# Minibinder mutations against a DinB-like protein

A tryptophan on a loop, accompanied by an isoleucine and a run of helical histidines, distinguished the site on this target, a DinB-like domain-containing protein from Bacillales. All structures and binding outcomes here were predictions, untested by experiment.

Target sequence: MKSAIEELTRLIENQEKEFLSISEHEFNAKPNPEKWSKKEILGHLCDSASNNHRRFIMIKHSTSPVKIESYAQNDWVAANQYQEEFTHVDVIHLWKLLNKQIINVLNSCTTLDFEKEFQKDEQTTETLGWLVDDYIQHMRHHLEQINQK

Starting minibinder, 94 residues: SAPAADLPPEELDARLDDLARRAGADDPAAEGLSPEQRRHRYYSRVYSTGELTEEQDEVLVAYADREIDQQFDIPPDETPEQRAENRRWFMSPN

Here is the predicted structure of the unmutated complex.
């Protein structure tokens, strides 16, 4: 898990710098009303950070596997109004700060904490370590979408 | 019967709602959710398990592909592997 925390840290620092160089006009651009702007995609990553911050803490302090719940990503982005109520700089900084919280929680975890399980579905458990890797891979997926021309 | 990928949007939605209702008959957390919220909850739980009936797989894939194509700019050189990854992330708990 030490390498995953280092990966997450570098990813946040590198991508913040690149995102701040992109104009607000480009970040706000919507190819059509139904598609997410780059700002809304990053807003979704803020929502992912918020939900996983809670999950990581709950699993870290659990004594038996906790059930995690999915969230409706379209409802979350719509409710938060990233497109209308935030500048792109605000969303970038929010994303960075939410991930700083996550990095702090992960740095406080022992090897045994990362082996604690959560209930992924009725028949399957996975470890906290697995969920951290899944969180980072989901982030990379959407960062690729933001960075494509 | 017509493949799910070829169904009109309203018929695809009706199939999705029926699958979610049958799967959620004893799921108290689904009570009070809108049809769209119920679809998302159903898909996030079912798609990530990998144990799908043929009907569930066909309908879930059609739904995921519709939503991905509407919501994201898809590069023209997308591979089948990249589409599968998009489906995984769109339907996962995130």
């Amino acid at each position: 898990m030490k390498s995953a925390i280092e990966e997450l840290t570098r990813l946040i620092e590198n991508q913040e710098k690149e995102f701040l160089s992109i104009s607000e006009h480009e970040f706000n651009a919507k190819p059509n009303p139904e598609k997410w702007s780059k700002k809304e995609i990053l807003g979704h990553l803020c929502d992912s950070a918020s939900n996983n911050h809670r999950r990581f803490i709950m699993i870290k302090h659990s004594t038996s596997p906790v059930k995690i719940e999915s969230y409706a990503q379209n409802d979350w982005v719509a409710a938060n109004q990233y497109q209308e109520e935030f500048t792109h700089v605000d969303v970038i900084h929010l994303w960075k700060l939410l991930n700083k919280q996550i990095i702090n929680v992960l740095n406080s975890c022992t090897t045994l904490d990362f082996e604690k399980e959560f209930q992924k579905d009725e028949q399957t458990t996975e470890t906290l370590g697995w969920l951290v890797d899944d969180y980072i891979q989901h982030m990379r997926h959407h960062l690729e979408q933001i960075n494509q021309k | 019967s017509a493949p799910a990928a070829d169904l009109p949007p309203e018929e695809l939605d009706a199939r999705l709602d029926d699958l979610a209702r049958r799967a959620g008959a004893d799921d108290p957390a689904a009570e009070g959710l809108s049809p769209e919220q119920r679809r998302h909850r159903y898909y996030s739980r079912v798609y990530s398990t990998g144990e799908l009936t043929e009907e569930q797989d066909e309908v879930l894939v059609a739904y995921a592909d519709r939503e991905i194509d509407q919501q994201f700019d898809i590069p023209p050189d997308e591979t089948p592997e990249q589409r599968a990854e998009n489906r995984r992330w769109f339907m996962s708990p995130n």

## Helix 2 and the loop after helix 3

Trial 1 combined H40Q, S48Y and N86D. Binder H40 had hydrogen-bonded to the backbone of target Y71, binder S48 had grazed target K120, and binder N86 had bonded to target H141. Predicted binding improved, and this became the current lead. The new Y48 lay against target K120 and W130, Q40 rested on target S70 and Y71, and D86 made little contact. Binder Y47 gained a hydrogen bond to target D134. The added ring plausibly covered nonpolar surface, though no mutation was tested alone.

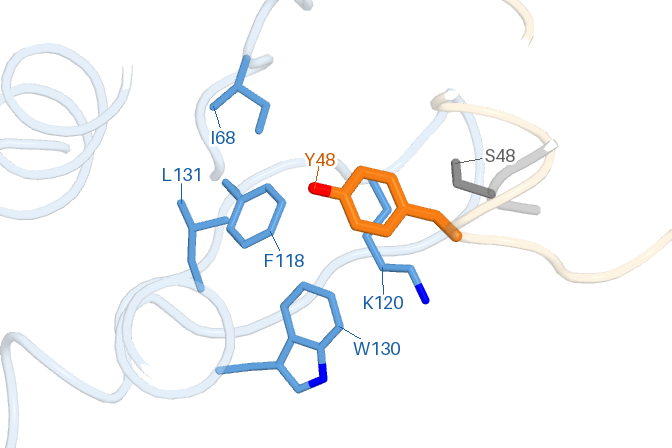
S48Y, with the old side chain in gray, the new in orange, and target residues including F118, K120 and W130 in blue. Dashes in these pictures mark polar contacts in a single prediction; the discussion ignores those that don't recur across predictions.

Trial 2 made Y48D, Q71N and F72Y. Besides Y48's contacts, these involved Q71's with target W36 and N74, and F72's with target W36, I41, H142 and Q145. Relative to the current lead, the predicted interaction was far weaker. No reliable binding arrangement emerged, so contacts could not apportion blame.

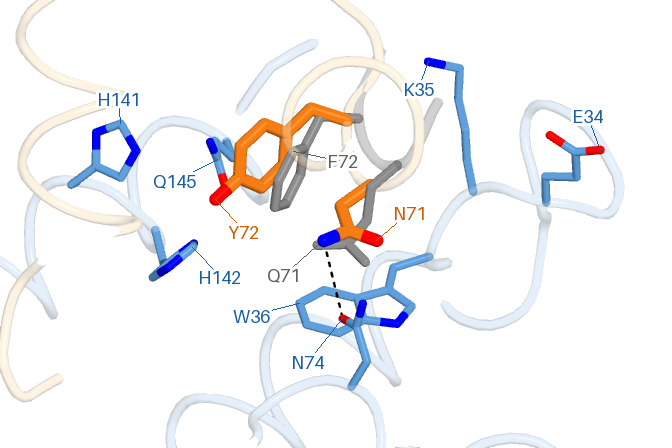
F72Y and Q71N, with target residues including W36, N74 and H142.

Trial 3 introduced Y48A, T49S and F72Y, altering both aromatic contacts and a threonine that had brushed target D121. The computed verdict was severe impairment. A48 met target D121 instead of K120 and W130, while Y72 lost target I41. Poorer packing at both patches probably contributed.

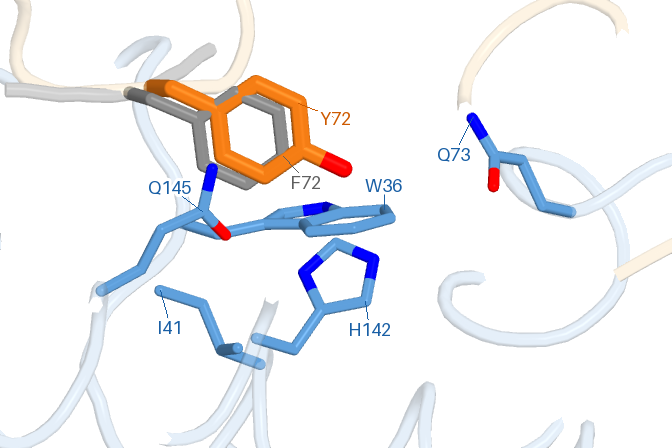
F72Y among target W36, I41, Q73, H142 and Q145.

In trial 4, Y48E alone replaced the ring lying on target K120 and W130. A loss of predicted binding followed. E48 only skimmed target D121, and binder Y47 lost its bond to target D134. Glutamate presumably could not replace a broad aromatic face, particularly beside an aspartate.

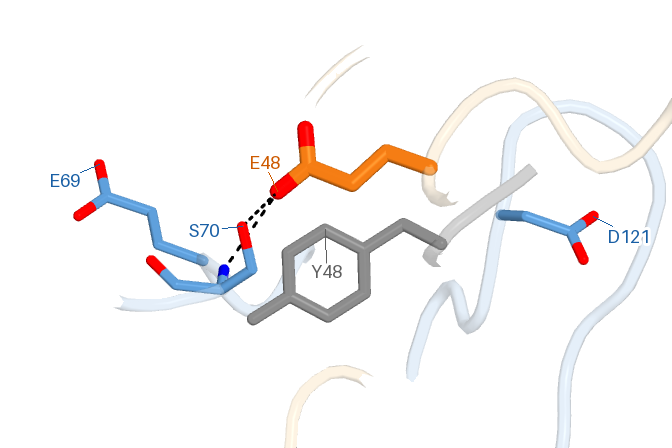
Y48E with target E69, S70 and D121, the old binder overlaid on the new pose.

Trial 5 tested R41T, F72H and D73S. Binder R41 had formed a salt bridge with target E69, F72 had nestled against target W36, and D73 had made a backbone hydrogen bond with target Q148. The modelled interaction was much weaker than the current lead's. The bridge and the Q148 bond disappeared, and H72 bonded to target Q145 but stopped packing against W36, I41 and H142. A smaller, polar ring seemed ill suited there, although any of these losses could have mattered.

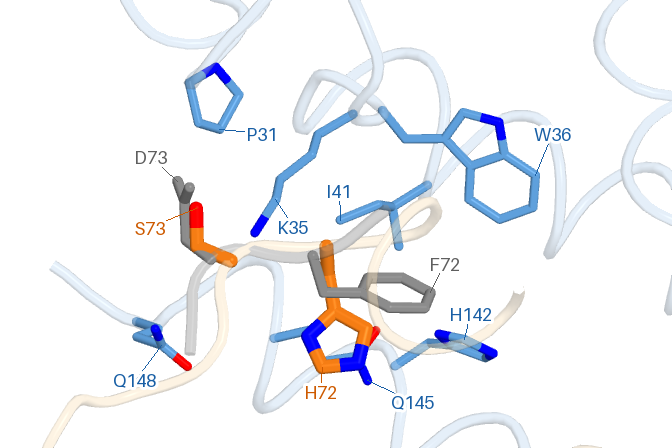
F72H and D73S, with target residues including W36, I41, Q145 and Q148.

Trial 6 brought in Q71P, F72Y and W89R. Binder Q71 and F72 had leaned on target W36, while W89, in helix 4, had covered target D134, Q137, H138 and H141. The prediction was a large impairment, with no dependable placement of the binder. Proline lacks a backbone amide hydrogen and arginine lacks tryptophan's rings, but neither explanation was isolated.

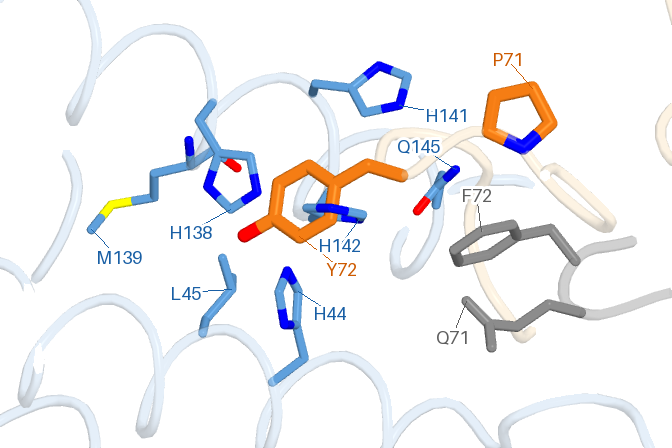
F72Y and Q71P overlaid on the earlier pose, with target residues including H138, H141 and H142.

## Helix 2 and the binder's loops

In trial 7, the binder was changed by E36R. E36 had touched target A72 and bonded to the backbone of target N74 and D75, despite sharing D75's charge. Predicted binding fell sharply. R36 formed a salt bridge with target D75 but gave up the packing and backbone bonds, which were apparently worth more than the charge pairing.

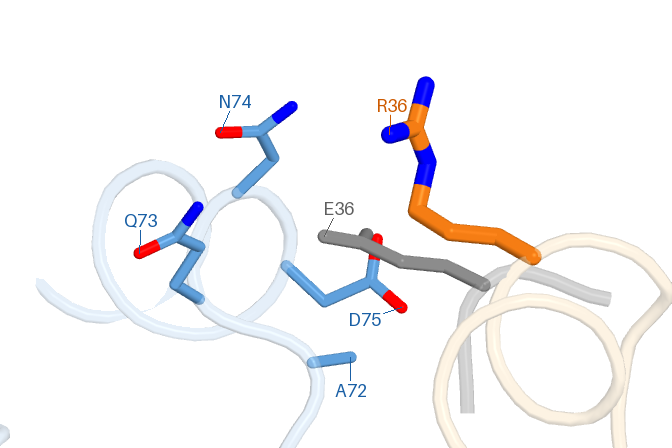
E36R beside target A72, Q73, N74 and D75.

Trial 8 combined Y48S, F72Y and P93F, changing the two aromatics and a proline that had contacted target R55 and S70. Against the current lead, the computed interaction was weaker. F93 reached target I68, F118, K120 and W130, and Y72 kept the old contacts, but binder S48 scarcely met the target. The new ring seemingly could not offset the combined costs.

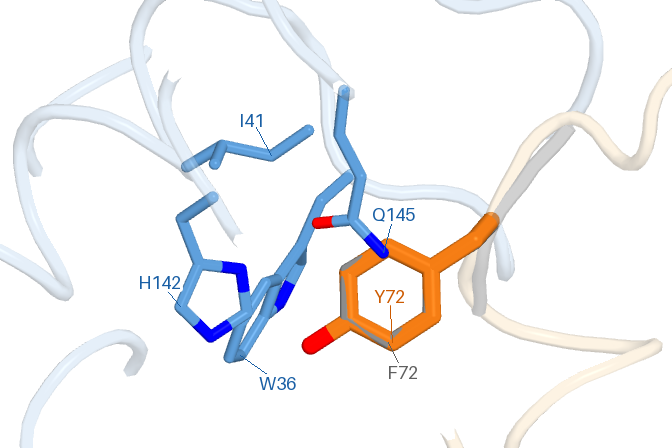
F72Y with target W36, I41, H142 and Q145.

Trial 9 introduced Q37E, where glutamine had lightly brushed target E69 through A72. The modelled verdict was improvement, and the mutation joined the current lead. E37 merely grazed target A72. Elsewhere, binder T49 settled against target D121, and binder Q70 lost its bond to target E34. These shifts did not clearly explain the gain.

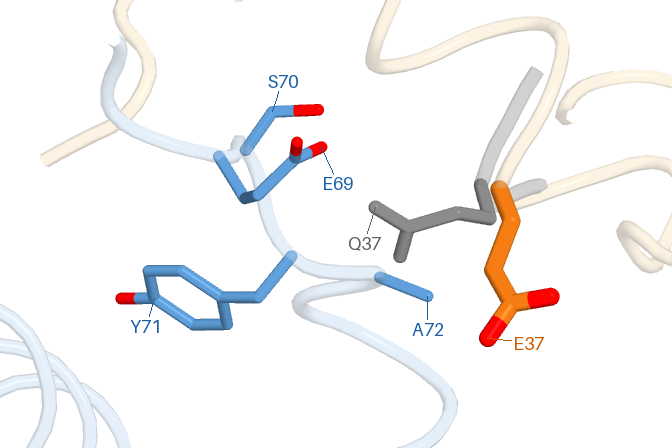
Q37E near target E69, S70, Y71 and A72.

Trial 10 made F72Y alone, adding a hydroxyl to the ring held by target W36, I41, H142 and Q145. Impairment followed in the prediction. Y72 retained those partners, while binder Y48 lost contact with target F118. The local contacts gave no explanation, though partly burying a hydroxyl may have carried a cost.

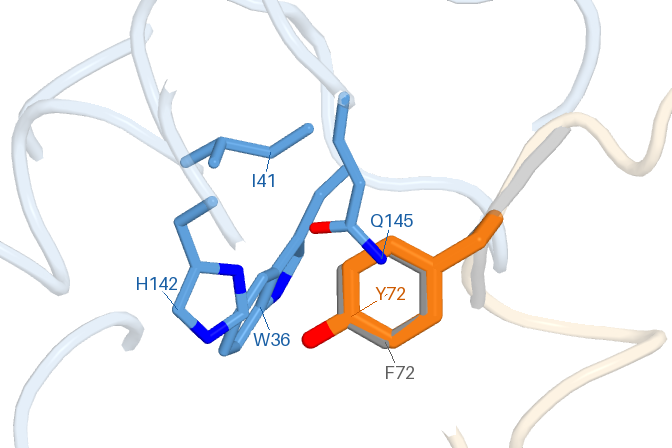
F72Y against target W36, I41, H142 and Q145.

Trial 11 placed A29D in a binder loop, at a position without persistent target contact. Relative to the current lead, the predicted interaction weakened. D29 formed a salt bridge with target K67 but also approached target E69. Repulsion and the cost of shedding water may have outweighed the attraction.

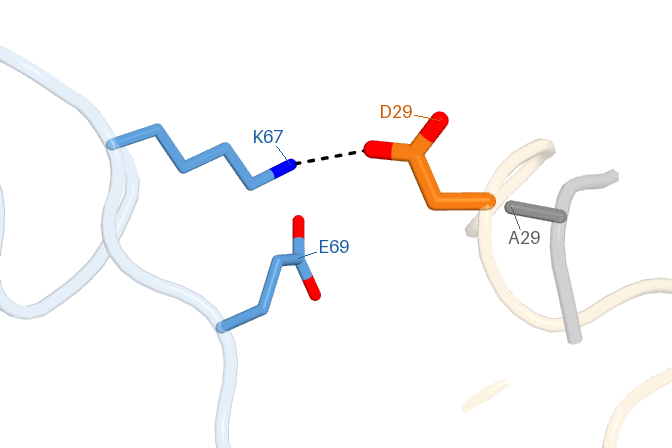
A29D with target K67 and E69.

## Helices 3 and 4, the tail and their surroundings

Trial 12 introduced E67G in helix 3, where glutamate had only just reached target N74. The computed verdict was a large impairment, and no trustworthy complex was obtained. Glycine may have loosened the helix leading to binder Q71 and F72.

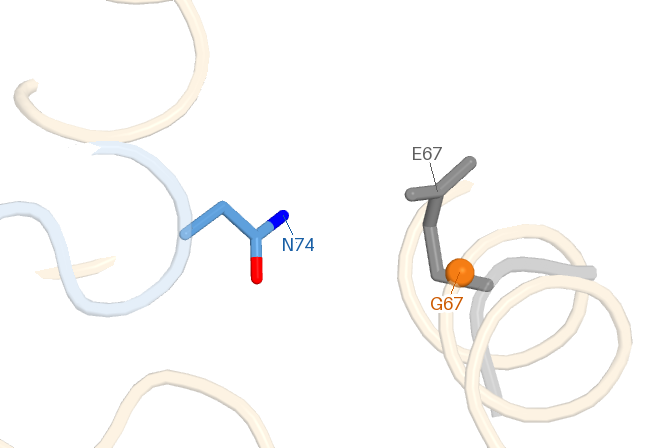
E67G near target N74.

Trial 13 changed the same helix by D69Y, at a residue with a backbone hydrogen bond to target K35. A steep loss of predicted binding followed. The binder could not be placed reliably, leaving crowding by the larger ring as only a guess.

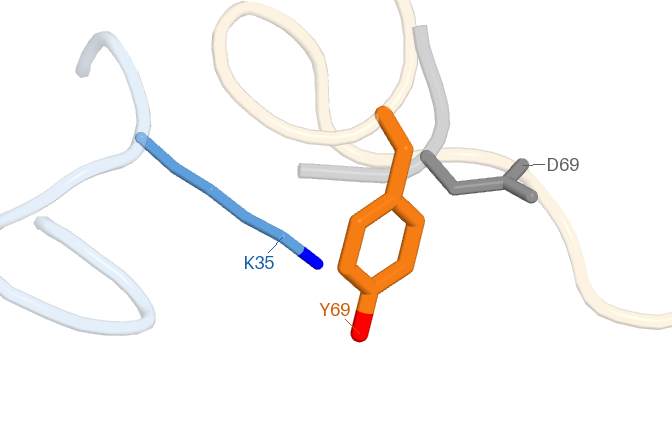
D69Y near target K35.

Trial 14 tested P93Q, replacing the tail proline that had rested on target S70 and made a backbone bond with target R55. The modelled interaction was far weaker than the current lead's, with no well-defined arrangement. Proline's rigidity may have held the tail, including binder N94, against the target.

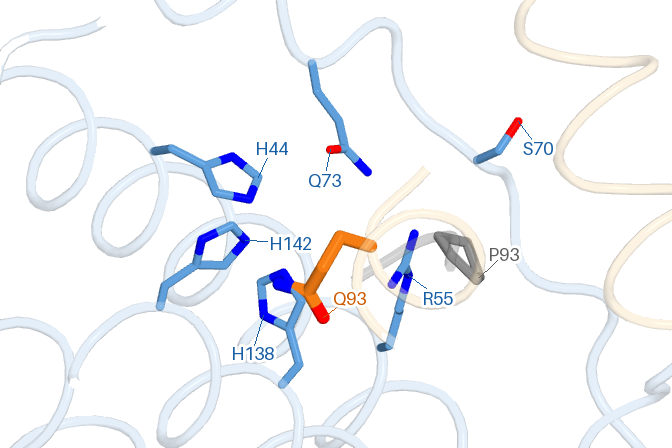
P93Q overlaid on the earlier pose, with target residues including R55, S70 and H138.

Trial 15 combined A29D, Y48S and D86N. Binder A29 had lacked a steady partner, Y48 had covered target F118, K120 and W130, and D86 had bonded to target H141. The predicted verdict was severe impairment. D29 found no lasting contact and N86 kept the bond, but binder S48 touched target D121 instead of the aromatic patch. Binder Y47 lost target D134, and binder R41 lost its bridge to target E69. Removing the ring was a likely contributor, although A29D had also hurt alone.

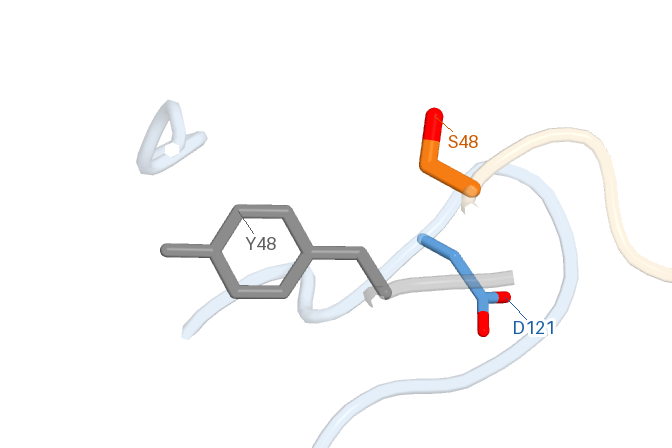
Y48S with target D121, the old binder overlaid on the new pose.

In trial 16, the binder was changed by Q56E, at a helix 3 position with no stable target contact. Predicted binding was enhanced, and the mutation was kept. E56 also stayed clear of the target, so contacts did not explain the result. An effect on overall charge or helix stability remained possible.

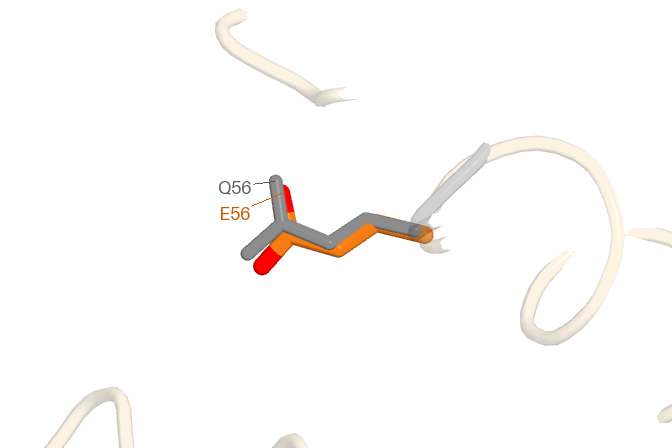
Q56E, with no target residue close enough to be drawn.

## The whole interface

The best design carried Q37E, H40Q, S48Y, Q56E and N86D. Its interface was modelled with confidence, and its predicted binding was far better than the starting design's.

Final sequence: SAPAADLPPEELDARLDDLARRAGADDPAAEGLSPEERRQRYYSRVYYTGELTEEEDEVLVAYADREIDQQFDIPPDETPEQRAEDRRWFMSPN

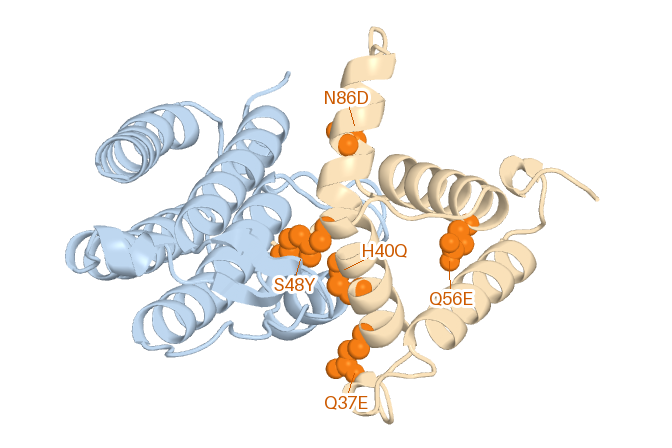
The final complex, with the target in pale blue, the binder in pale orange and side chains differing from the start as orange spheres.

The predictions favored two aromatic anchors on the binder: phenylalanine at 72 against target W36, I41 and H142, and tyrosine at 48 across target F118, K120 and W130. Binder W89 supplied another broad contact at target H138 and H141, although it was never varied alone.

Around these, the models preferred glutamate over arginine at binder position 36, proline at 93, and the original E67 and D69 in helix 3. The best design also paired binder Q71 with target W36 and N74, binder R41 with target E69, and binder Y47 and R88 with target D134, though their separate worth was untested. Glutamates at binder positions 37 and 56 helped for reasons that remained unclear.

The predictions argued against small or acidic residues at binder position 48, more polar rings at 72, and glycine at 67. They also gave no reward for a salt bridge alone: the new bridges from binder positions 29 and 36 both came with weaker predicted binding.